Client: The target is an ArnR1-like winged helix-turn-helix domain from the TACK group of archaea, possibly one domain of a longer protein. The binder is a nanobody. Both chains are numbered sequentially, not by an antibody scheme.
Target: MEPLRSKRTPYEIVWQILDYCRKPRKLTQIIQACNLNTSRAKKYLELLISKEMLSKNEEKYKTTKKGLNYLNLMQEVYQALFS
Starting nanobody: EVQLVESGGGLVQPGGSLRLSCAASGRLDNIIFMGWYRQAPGKGRELVAGIFSLLDITGYADSVKGRFTISRDNAKNTLYLQMNSLRPEDTAVYYCAFVFSRRRGGEYESVDYWGQGTLVTVSS

Predicted starting complex, target first:
Amino acid sequence: MEPLRSKRTPYEIVWQILDYCRKPRKLTQIIQACNLNTSRAKKYLELLISKEMLSKNEEKYKTTKKGLNYLNLMQEVYQALFS
Amino acid sequence: EVQLVESGGGLVQPGGSLRLSCAASGRLDNIIFMGWYRQAPGKGRELVAGIFSLLDITGYADSVKGRFTISRDNAKNTLYLQMNSLRPEDTAVYYCAFVFSRRRGGEYESVDYWGQGTLVTVSS
Repeated sequence: MEPLRSKRTPYEIVWQILDYCRKPRKLTQIIQACNLNTSRAKKYLELLISKEMLSKNEEKYKTTKKGLNYLNLMQEVYQALFS
Repeated sequence: EVQLVESGGGLVQPGGSLRLSCAASGRLDNIIFMGWYRQAPGKGRELVAGIFSLLDITGYADSVKGRFTISRDNAKNTLYLQMNSLRPEDTAVYYCAFVFSRRRGGEYESVDYWGQGTLVTVSS
């Protein structure tokens, strides 16, 4: 059965992770705040780290300057392309 | 530096199709976004379709959804816009743009490059 609200796109999930991790966050915090399961969260986090959009330090994830530039562009074009 | 060269524009009847290409050359590391914009006579430039490089996430303006398809050939560093079911209101100069996140003095900056534009005219 479909949930009552629309399913999030990968665009929205990436947005939420980059925005939430402006402050250093642990995996369990990200899972809860972004409404993800562990497997999906780890896949997104690994991808974002590999692209240097997140950094990991002492089990906490933080959005890098590159990640902030990406997030800003996502926010800028959202209404035109993804709303 | 980056150079973008659009091609594929032309005159087509309503209902027709065109495929635009945007060939990219130069320093192409750290692309974050590639988009097609258009500017009709007397109007502002509007974003039509885009790809975010992370996960190849595509998006479209409502006016072109279902008719236009954006794609990229990474081996050829070429961005495409397949335009089907063309309408007179699609008449515009079409521009491609690539946005990069480039490091300068220890900080990342967003830098964009634009092609010269290619004219699409949809007329009976």
Where does the nanobody sit?

Consultant: Mostly on a greasy helical surface of the target: Tyr11, Val14, Leu47, Tyr70, Leu73, Val77 and Leu81. Polar and charged groups lie at its edge, including Glu52, Lys65, Lys66 and Asn69. The structures and binding outcomes discussed here are all computed estimates, not measurements, so whether any design really binds is unknown.

Client: Start with L54I and G59E in CDR2 plus S101A in CDR3. What is the effect on affinity?

Consultant: Affinity is predicted to decrease sharply, so the starting design remains the incumbent. Its Leu54 touches the target's Val14, Leu47, Lys51 and Tyr70, Gly59 grazes Leu81 and Phe82, and Ser101 touches Lys66. The mutant's placement is too uncertain to read new contacts. One possible reason is the charge that G59E brings beside greasy residues, but the edits are not separated.

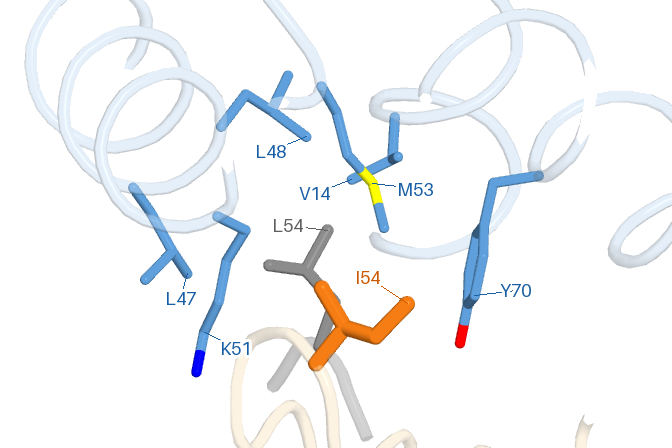
Close-up of L54I, with the old side chain in gray, the new one in orange and target residues, including Val14, Leu47, Lys51 and Tyr70, in blue. These views use one predicted model apiece and draw its polar contacts as dashes; the text follows the consensus of the predictions, so the two can differ.

Client: Next, Y108R and S110L, both in CDR3. How do they change binding?

Consultant: Together they are predicted to erode binding, and the incumbent stays. Tyr108 hydrogen-bonds to the target's Glu52, lies against Lys65 and Lys66, and makes a backbone hydrogen bond to Asn69. Arg108 holds no steady contact, perhaps because its positive charge is repelled by those lysines. Leu110 does gain Leu73 and Glu76, and the binder's Leu54 gains Met53.

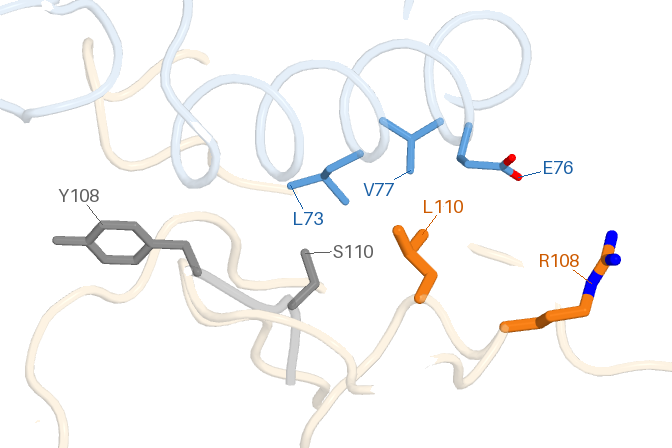
Close-up of Y108R and S110L, with the old binder laid onto the new pose and target residues Leu73, Glu76 and Val77 drawn.

Client: Now I32L in CDR1, with G50R and L54H in CDR2. Harmful or helpful?

Consultant: Harmful, by a large predicted margin; the incumbent is unchanged. Ile32 touches the target's Tyr70 and Leu73, Gly50 grazes Leu81, and Leu54 has the greasy contacts already described. No new contacts can be trusted in this mutant. A plausible inference is that a bulky, charged arginine fits poorly where glycine was, though any of the three edits could be responsible.

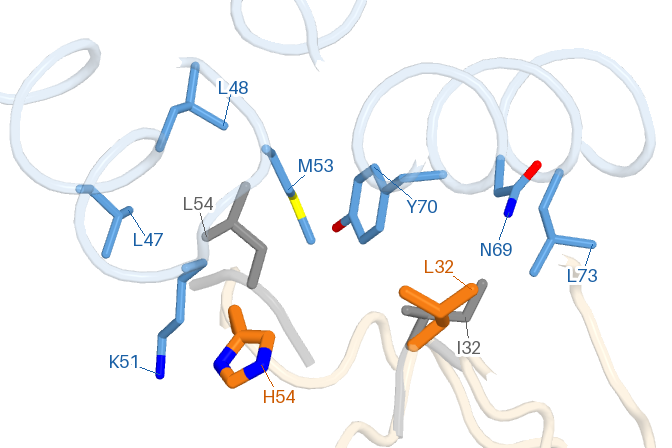
Close-up of L54H and I32L, with the mutant laid onto the earlier design's pose and target residues including Leu47, Lys51, Tyr70 and Leu73 drawn.

Client: What do F52Y in CDR2 and V99Y in CDR3 do to affinity?

Consultant: They are predicted to reduce it greatly, so neither is kept. Phe52 is the hub of the interface, touching the target's Tyr11, Tyr70, Leu73, Met74, Val77 and Phe82, while Val99 touches Leu73. The mutant's pose is unreliable. Tyrosine's added hydroxyl may suit such greasy surroundings poorly, but the pair leaves the blame shared.

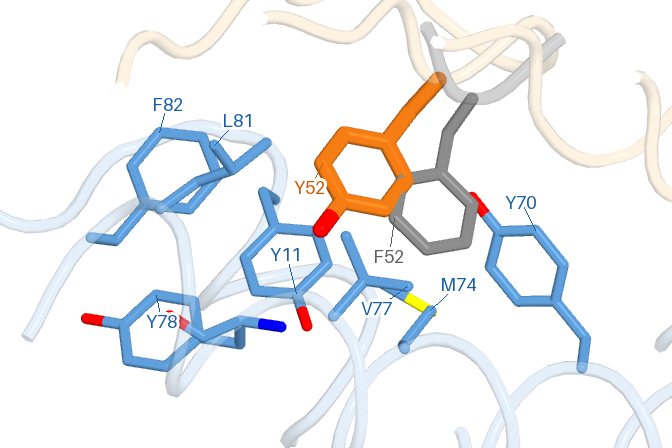
Close-up of F52Y, with target residues including Tyr11, Tyr70, Met74, Val77 and Phe82 drawn.

Client: Consider L55K and I57F in CDR2, with V99L in CDR3. What is the effect on affinity?

Consultant: A large decrease is predicted, and the incumbent holds. Lys55 keeps the target's Leu47 and adds Pro10 and Tyr44. Phe57 keeps Tyr11 and gains Thr9, but gives up Pro10 and Phe82. Leu99 loses Val99's contact with Leu73. Phe33 and Phe52 also let go of Leu73, and Leu47 of the binder lets go of Val77. The likely cost is this thinner greasy contact, whichever edit starts it.

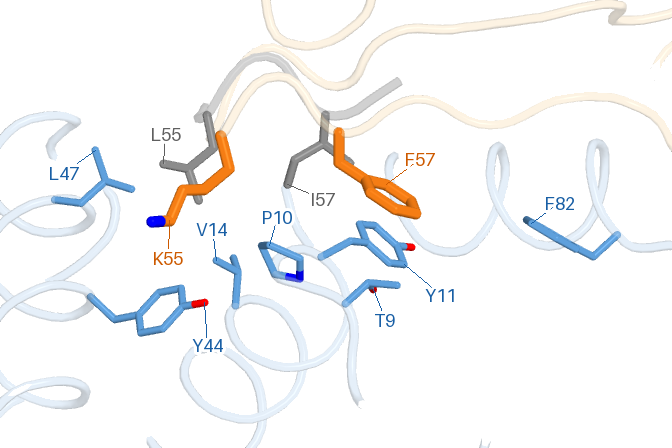
Close-up of I57F and L55K, with target residues including Thr9, Pro10, Tyr11, Tyr44 and Leu47 drawn.

Client: And L55G with I57V, both in CDR2: how do they change binding?

Consultant: They are predicted to erode it badly, so the incumbent stays. Gly55 has no side chain to reach the target's Leu47, and the smaller Val57 keeps Tyr11 and Phe82 but loses Pro10. Ser101 also loses Lys66. A new hydrogen bond from Ser110 to Asn69 does not appear to compensate. Lost greasy bulk is a reasonable inference for the pair.

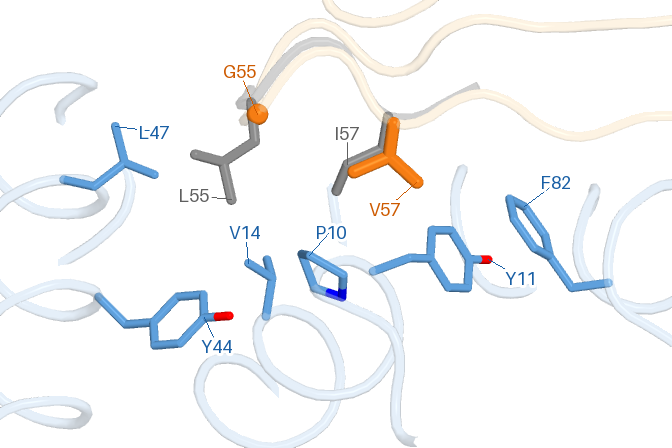
Close-up of I57V and L55G, with target residues including Pro10, Tyr11, Leu47 and Phe82 drawn.

Client: Is the CDR3 pair S101T and Y108K harmful or helpful?

Consultant: Harmful, with a large predicted loss; the incumbent is retained. Ser101 touches the target's Lys66, and Tyr108 links to Glu52, Lys65, Lys66 and Asn69. The mutant's own contacts are too uncertain to describe. Lys108 would put positive charge near two target lysines, which may explain the loss, although S101T is not tested apart from it.

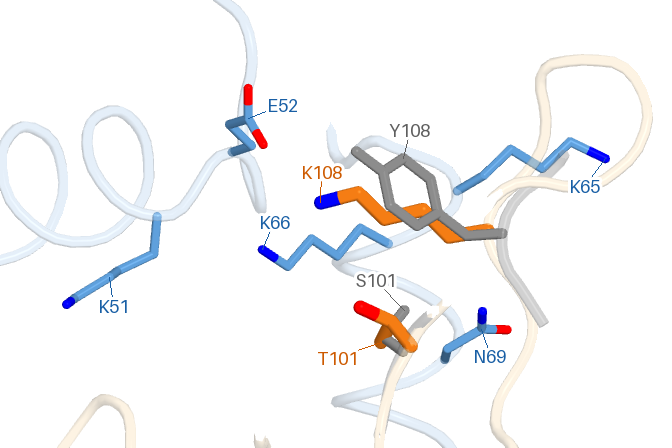
Close-up of Y108K and S101T, with the mutant laid onto the earlier design's pose and target residues including Glu52, Lys65, Lys66 and Asn69 drawn.

Client: Take L55I and I57S in CDR2, with D112K in CDR3. What happens to affinity?

Consultant: It is predicted to rise, so all three edits carry forward in a new incumbent. Ile55 trades the target's Leu47 for Tyr11 and Val14, while Ser57 only grazes Tyr11 and Phe82. Residue 112 has no steady target contact before or after. Ser110 gains a hydrogen bond to Asn69 and Leu54 gains Met53, but Leu54 loses Val14 and Leu47, and Ser101 loses Lys66. These mixed changes do not show which edit helps.

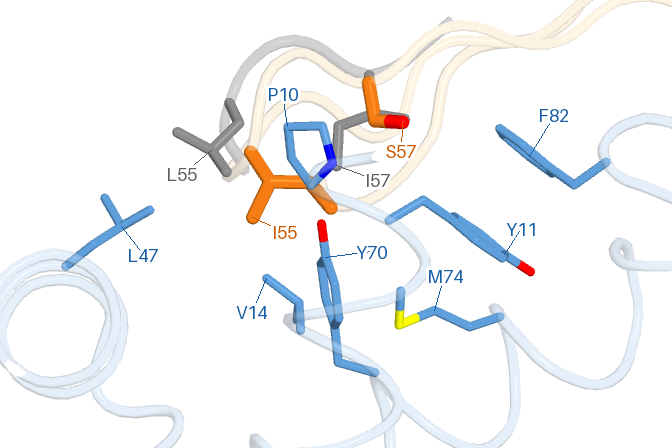
Close-up of L55I and I57S, with target residues including Pro10, Tyr11, Val14, Leu47 and Phe82 drawn.

Client: On that incumbent, consider I32E in CDR1 with V99T and S110N in CDR3. What is the effect on affinity?

Consultant: An increase is predicted, and this mutant becomes the incumbent. Glu32 keeps the target's Tyr70 but gives up Leu73; Thr99 keeps Leu73; Asn110 keeps the hydrogen bond to Asn69. Phe33 loses Leu73, and Leu54 loses Met53 and Tyr70. With more contacts lost than gained, the contacts do not explain the improvement.

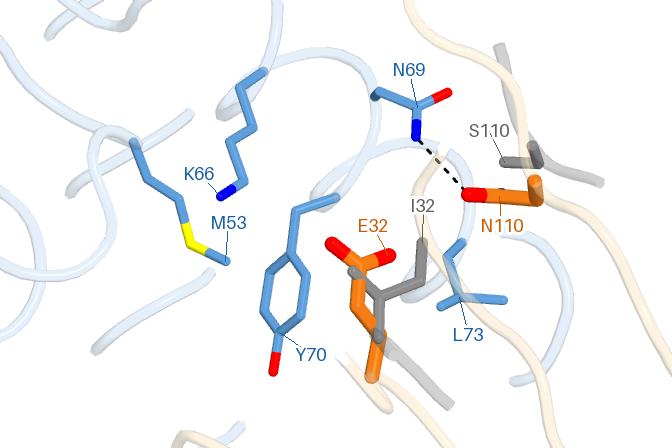
Close-up of I32E and S110N, with target residues including Lys66, Asn69, Tyr70 and Leu73 drawn.

Client: How do S57K and G59E, both in CDR2, change binding?

Consultant: They are predicted to weaken it, so the incumbent stays. Lys57 swaps the target's Tyr11 for Thr9, and Glu59 settles against Leu81. Leu54 regains Leu47 and Met53, and Glu32 gains Leu73. Against that, Phe33 loses Leu81 and Phe52 loses Tyr70 and Leu73. Putting two charges beside a greasy surface may be the cost, with the share of each unknown.

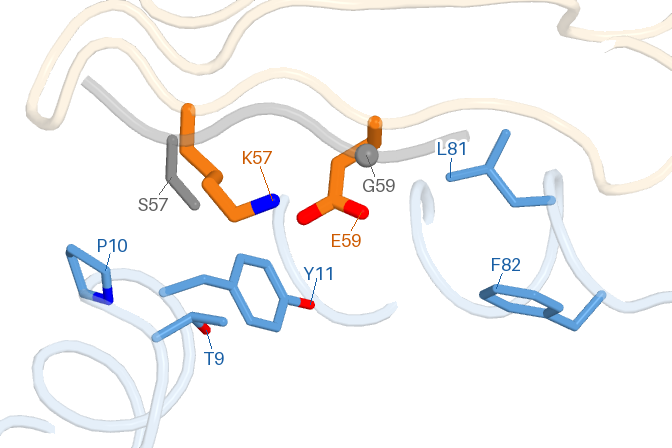
Close-up of S57K and G59E, with target residues Thr9, Pro10, Tyr11, Leu81 and Phe82 drawn.

Client: S53V in CDR2 and F100L in CDR3: harmful or helpful?

Consultant: Helpful, according to the prediction, and both enter the new incumbent. Neither position has a steady target contact before or after, so any benefit is indirect. Phe33 regains the target's Leu73, and Leu54 gains Leu47 and Met53, while Tyr108 loses Lys65. The contacts do not say which edit matters.

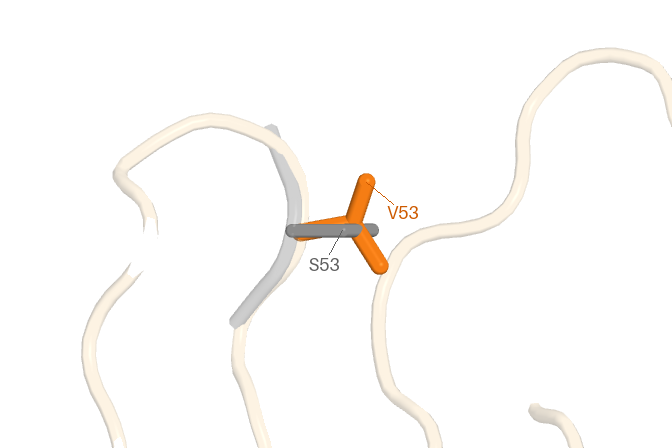
Close-up of S53V, where no target residue is close enough to be drawn.

Client: What do F33Y in CDR1 and T58I in CDR2 do to affinity?

Consultant: They are predicted to reduce it strongly, so the incumbent remains. Phe33 touches the target's Leu73, Val77 and Leu81; Tyr33 keeps the first two but loses Leu81. Thr58 only grazes Phe82, and Ile58 makes no steady contact. Leu54 gains Tyr70. Tyrosine's polar hydroxyl may be unwelcome among these greasy residues, though T58I could contribute.

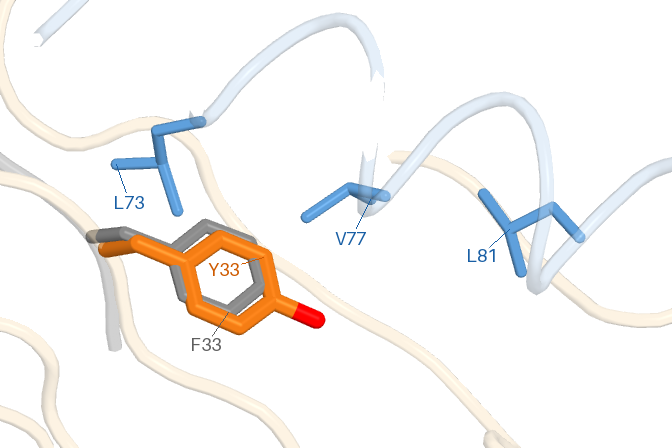
Close-up of F33Y, with target residues Leu73, Val77 and Leu81 drawn.

Client: Now T58F in CDR2 with Y108H and E109D in CDR3. What is the effect on affinity?

Consultant: No discernible effect is predicted, and the incumbent is kept. His108 loses the hydrogen bond to the target's Glu52 but keeps Lys66 and the backbone hydrogen bond to Asn69, which may be why little changes. Phe58 still only grazes Phe82, and Asp109 still only grazes Asn69.

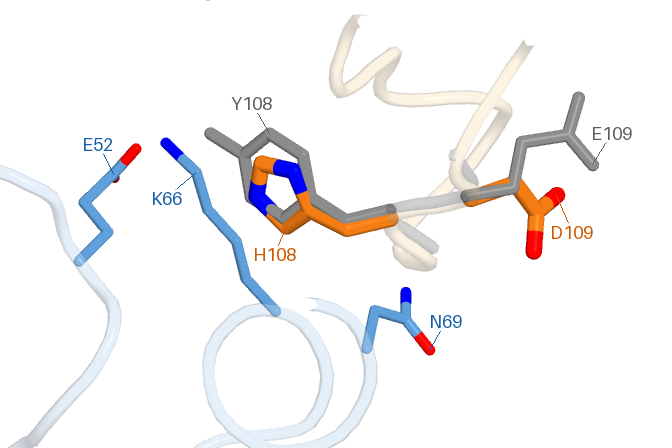
Close-up of Y108H and E109D, with target residues Glu52, Lys66 and Asn69 drawn.

Client: How do F33W in CDR1 and G50K and S57Y in CDR2 change binding?

Consultant: They are predicted to erode it severely; the incumbent is unchanged. Phe33 has its three greasy contacts, Gly50 grazes the target's Leu81, and Ser57 grazes Pro10, Tyr11 and Phe82. The mutant's placement is too doubtful to show what replaces them. All three new side chains are much larger, so crowding is a fair guess, not a finding.

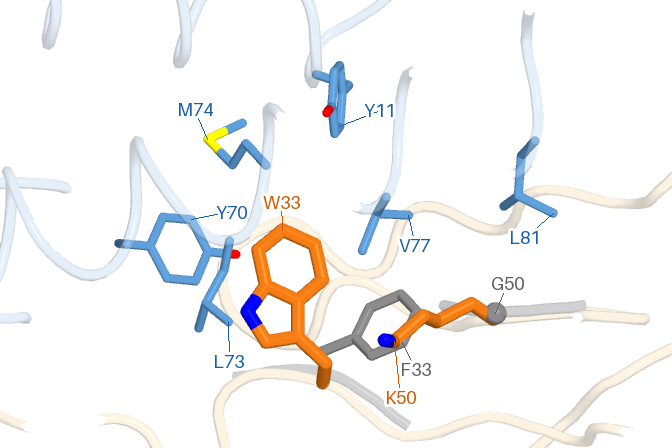
Close-up of F33W and G50K, with target residues including Tyr11, Tyr70, Leu73, Val77 and Leu81 drawn.

Client: F52I and G59M, both in CDR2: harmful or helpful?

Consultant: Harmful, with a large predicted loss, so neither is kept. Of Phe52's six target contacts, Ile52 retains only Tyr11. Met59 gains Tyr11, Val77 and Leu81, and Leu54 gains Tyr70. Even so, Phe33 loses Leu81, the binder's Leu47 loses Val77, and Tyr60 loses its backbone hydrogen bond with Leu81. The smaller, non-aromatic isoleucine probably cannot cover what phenylalanine did.

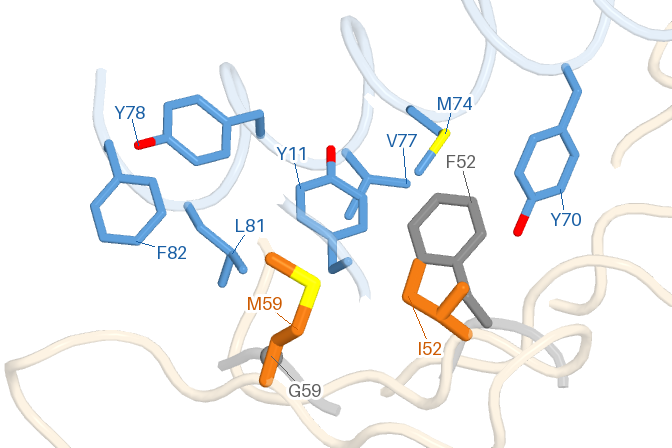
Close-up of F52I and G59M, with target residues including Tyr11, Tyr70, Met74, Val77 and Leu81 drawn.

Client: What do I55L and G59N, again in CDR2, do to affinity?

Consultant: They are predicted to lower it greatly, and the incumbent stays. Leu55 leaves the target's Pro10 and Tyr11 for Tyr44 and Leu47, while Asn59 rests on Leu81. Leu54 gains Val14 and Tyr70, and Tyr108 gains Lys65. However, Phe33 loses Leu81, the binder's Leu47 loses Val77, and Phe52 loses Phe82. Isoleucine and leucine are equally greasy, so shape may matter at 55, but G59N clouds the comparison.

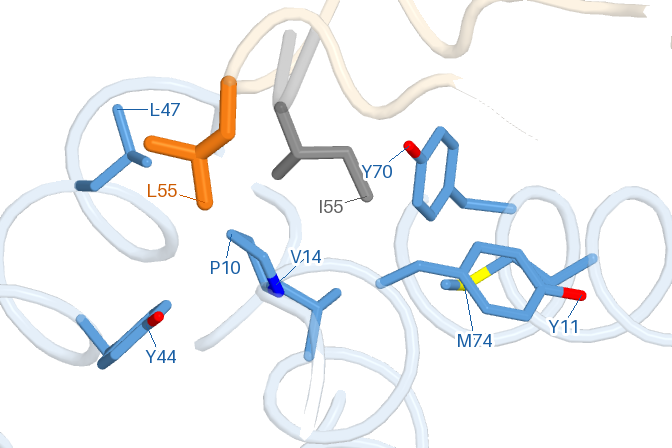
Close-up of I55L, with target residues including Pro10, Tyr11, Tyr44 and Leu47 drawn.

Client: Consider F52I in CDR2 with N110H in CDR3. What is the effect on affinity?

Consultant: A large decrease is predicted, so the incumbent is retained. Ile52 keeps only the target's Tyr11 and Val77. His110 touches Asn69 and Leu73 but loses the hydrogen bond that Asn110's side chain makes to Asn69's backbone. Leu54 gains Tyr70, yet the binder's Leu47 loses Val77 and Tyr60 its backbone bond with Leu81. Lost aromatic bulk at 52 is again the likeliest reason, though N110H may add to it.

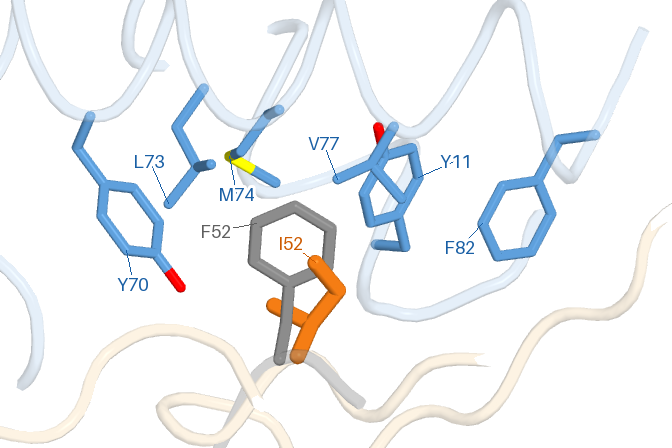
Close-up of F52I, with target residues including Tyr11, Tyr70, Leu73, Met74, Val77 and Phe82 drawn.

Client: Which design is the overall best?

Consultant: The incumbent carrying I32E, S53V, L55I, I57S, V99T, F100L, S110N and D112K. It is predicted to bind far better than the starting design.
Best design: EVQLVESGGGLVQPGGSLRLSCAASGRLDNIEFMGWYRQAPGKGRELVAGIFVLIDSTGYADSVKGRFTISRDNAKNTLYLQMNSLRPEDTAVYYCAFTLSRRRGGEYENVKYWGQGTLVTVSS

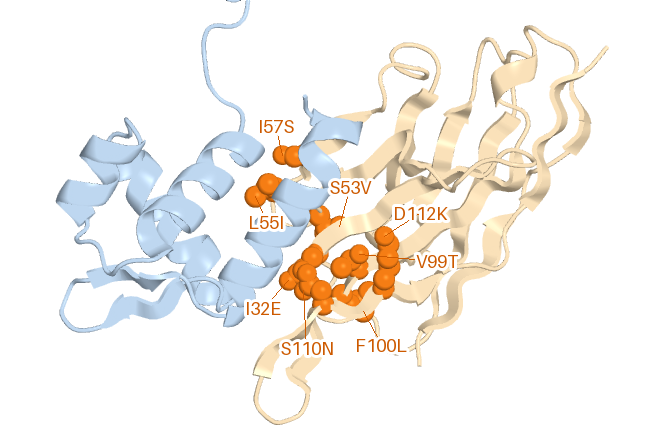
The whole final complex, with the target in pale blue, the binder in pale orange and the side chains that differ from the start as orange spheres.

Client: What does this target want from a binder?

Consultant: The predictions favor a greasy center with a polar rim. Phe52 is the clearest anchor: tyrosine once and isoleucine twice all come with large losses. Phe33 also looks best left alone, since tyrosine and tryptophan both fare badly, and Leu54 suits its greasy spot better than the mutants carrying isoleucine or histidine. All of these came with other edits, so the lessons are leanings.

At 55, isoleucine is favored over leucine, lysine or glycine, and at 57 a small serine appears in the better designs while larger side chains do not. Position 99 tolerates threonine against the target's Leu73, and 32 accepts glutamate beside Tyr70.

At the rim, Tyr108 can apparently give way to histidine, but arginine or lysine near the target's Lys65 and Lys66 is best avoided. Asn110 offers a useful hydrogen bond to Asn69. Glycine is the safer choice at 50 and 59, where every mutant with a larger side chain is predicted to be worse. Finally, S53V, F100L and D112K are a reminder that edits without target contact can accompany gains that the contacts cannot explain.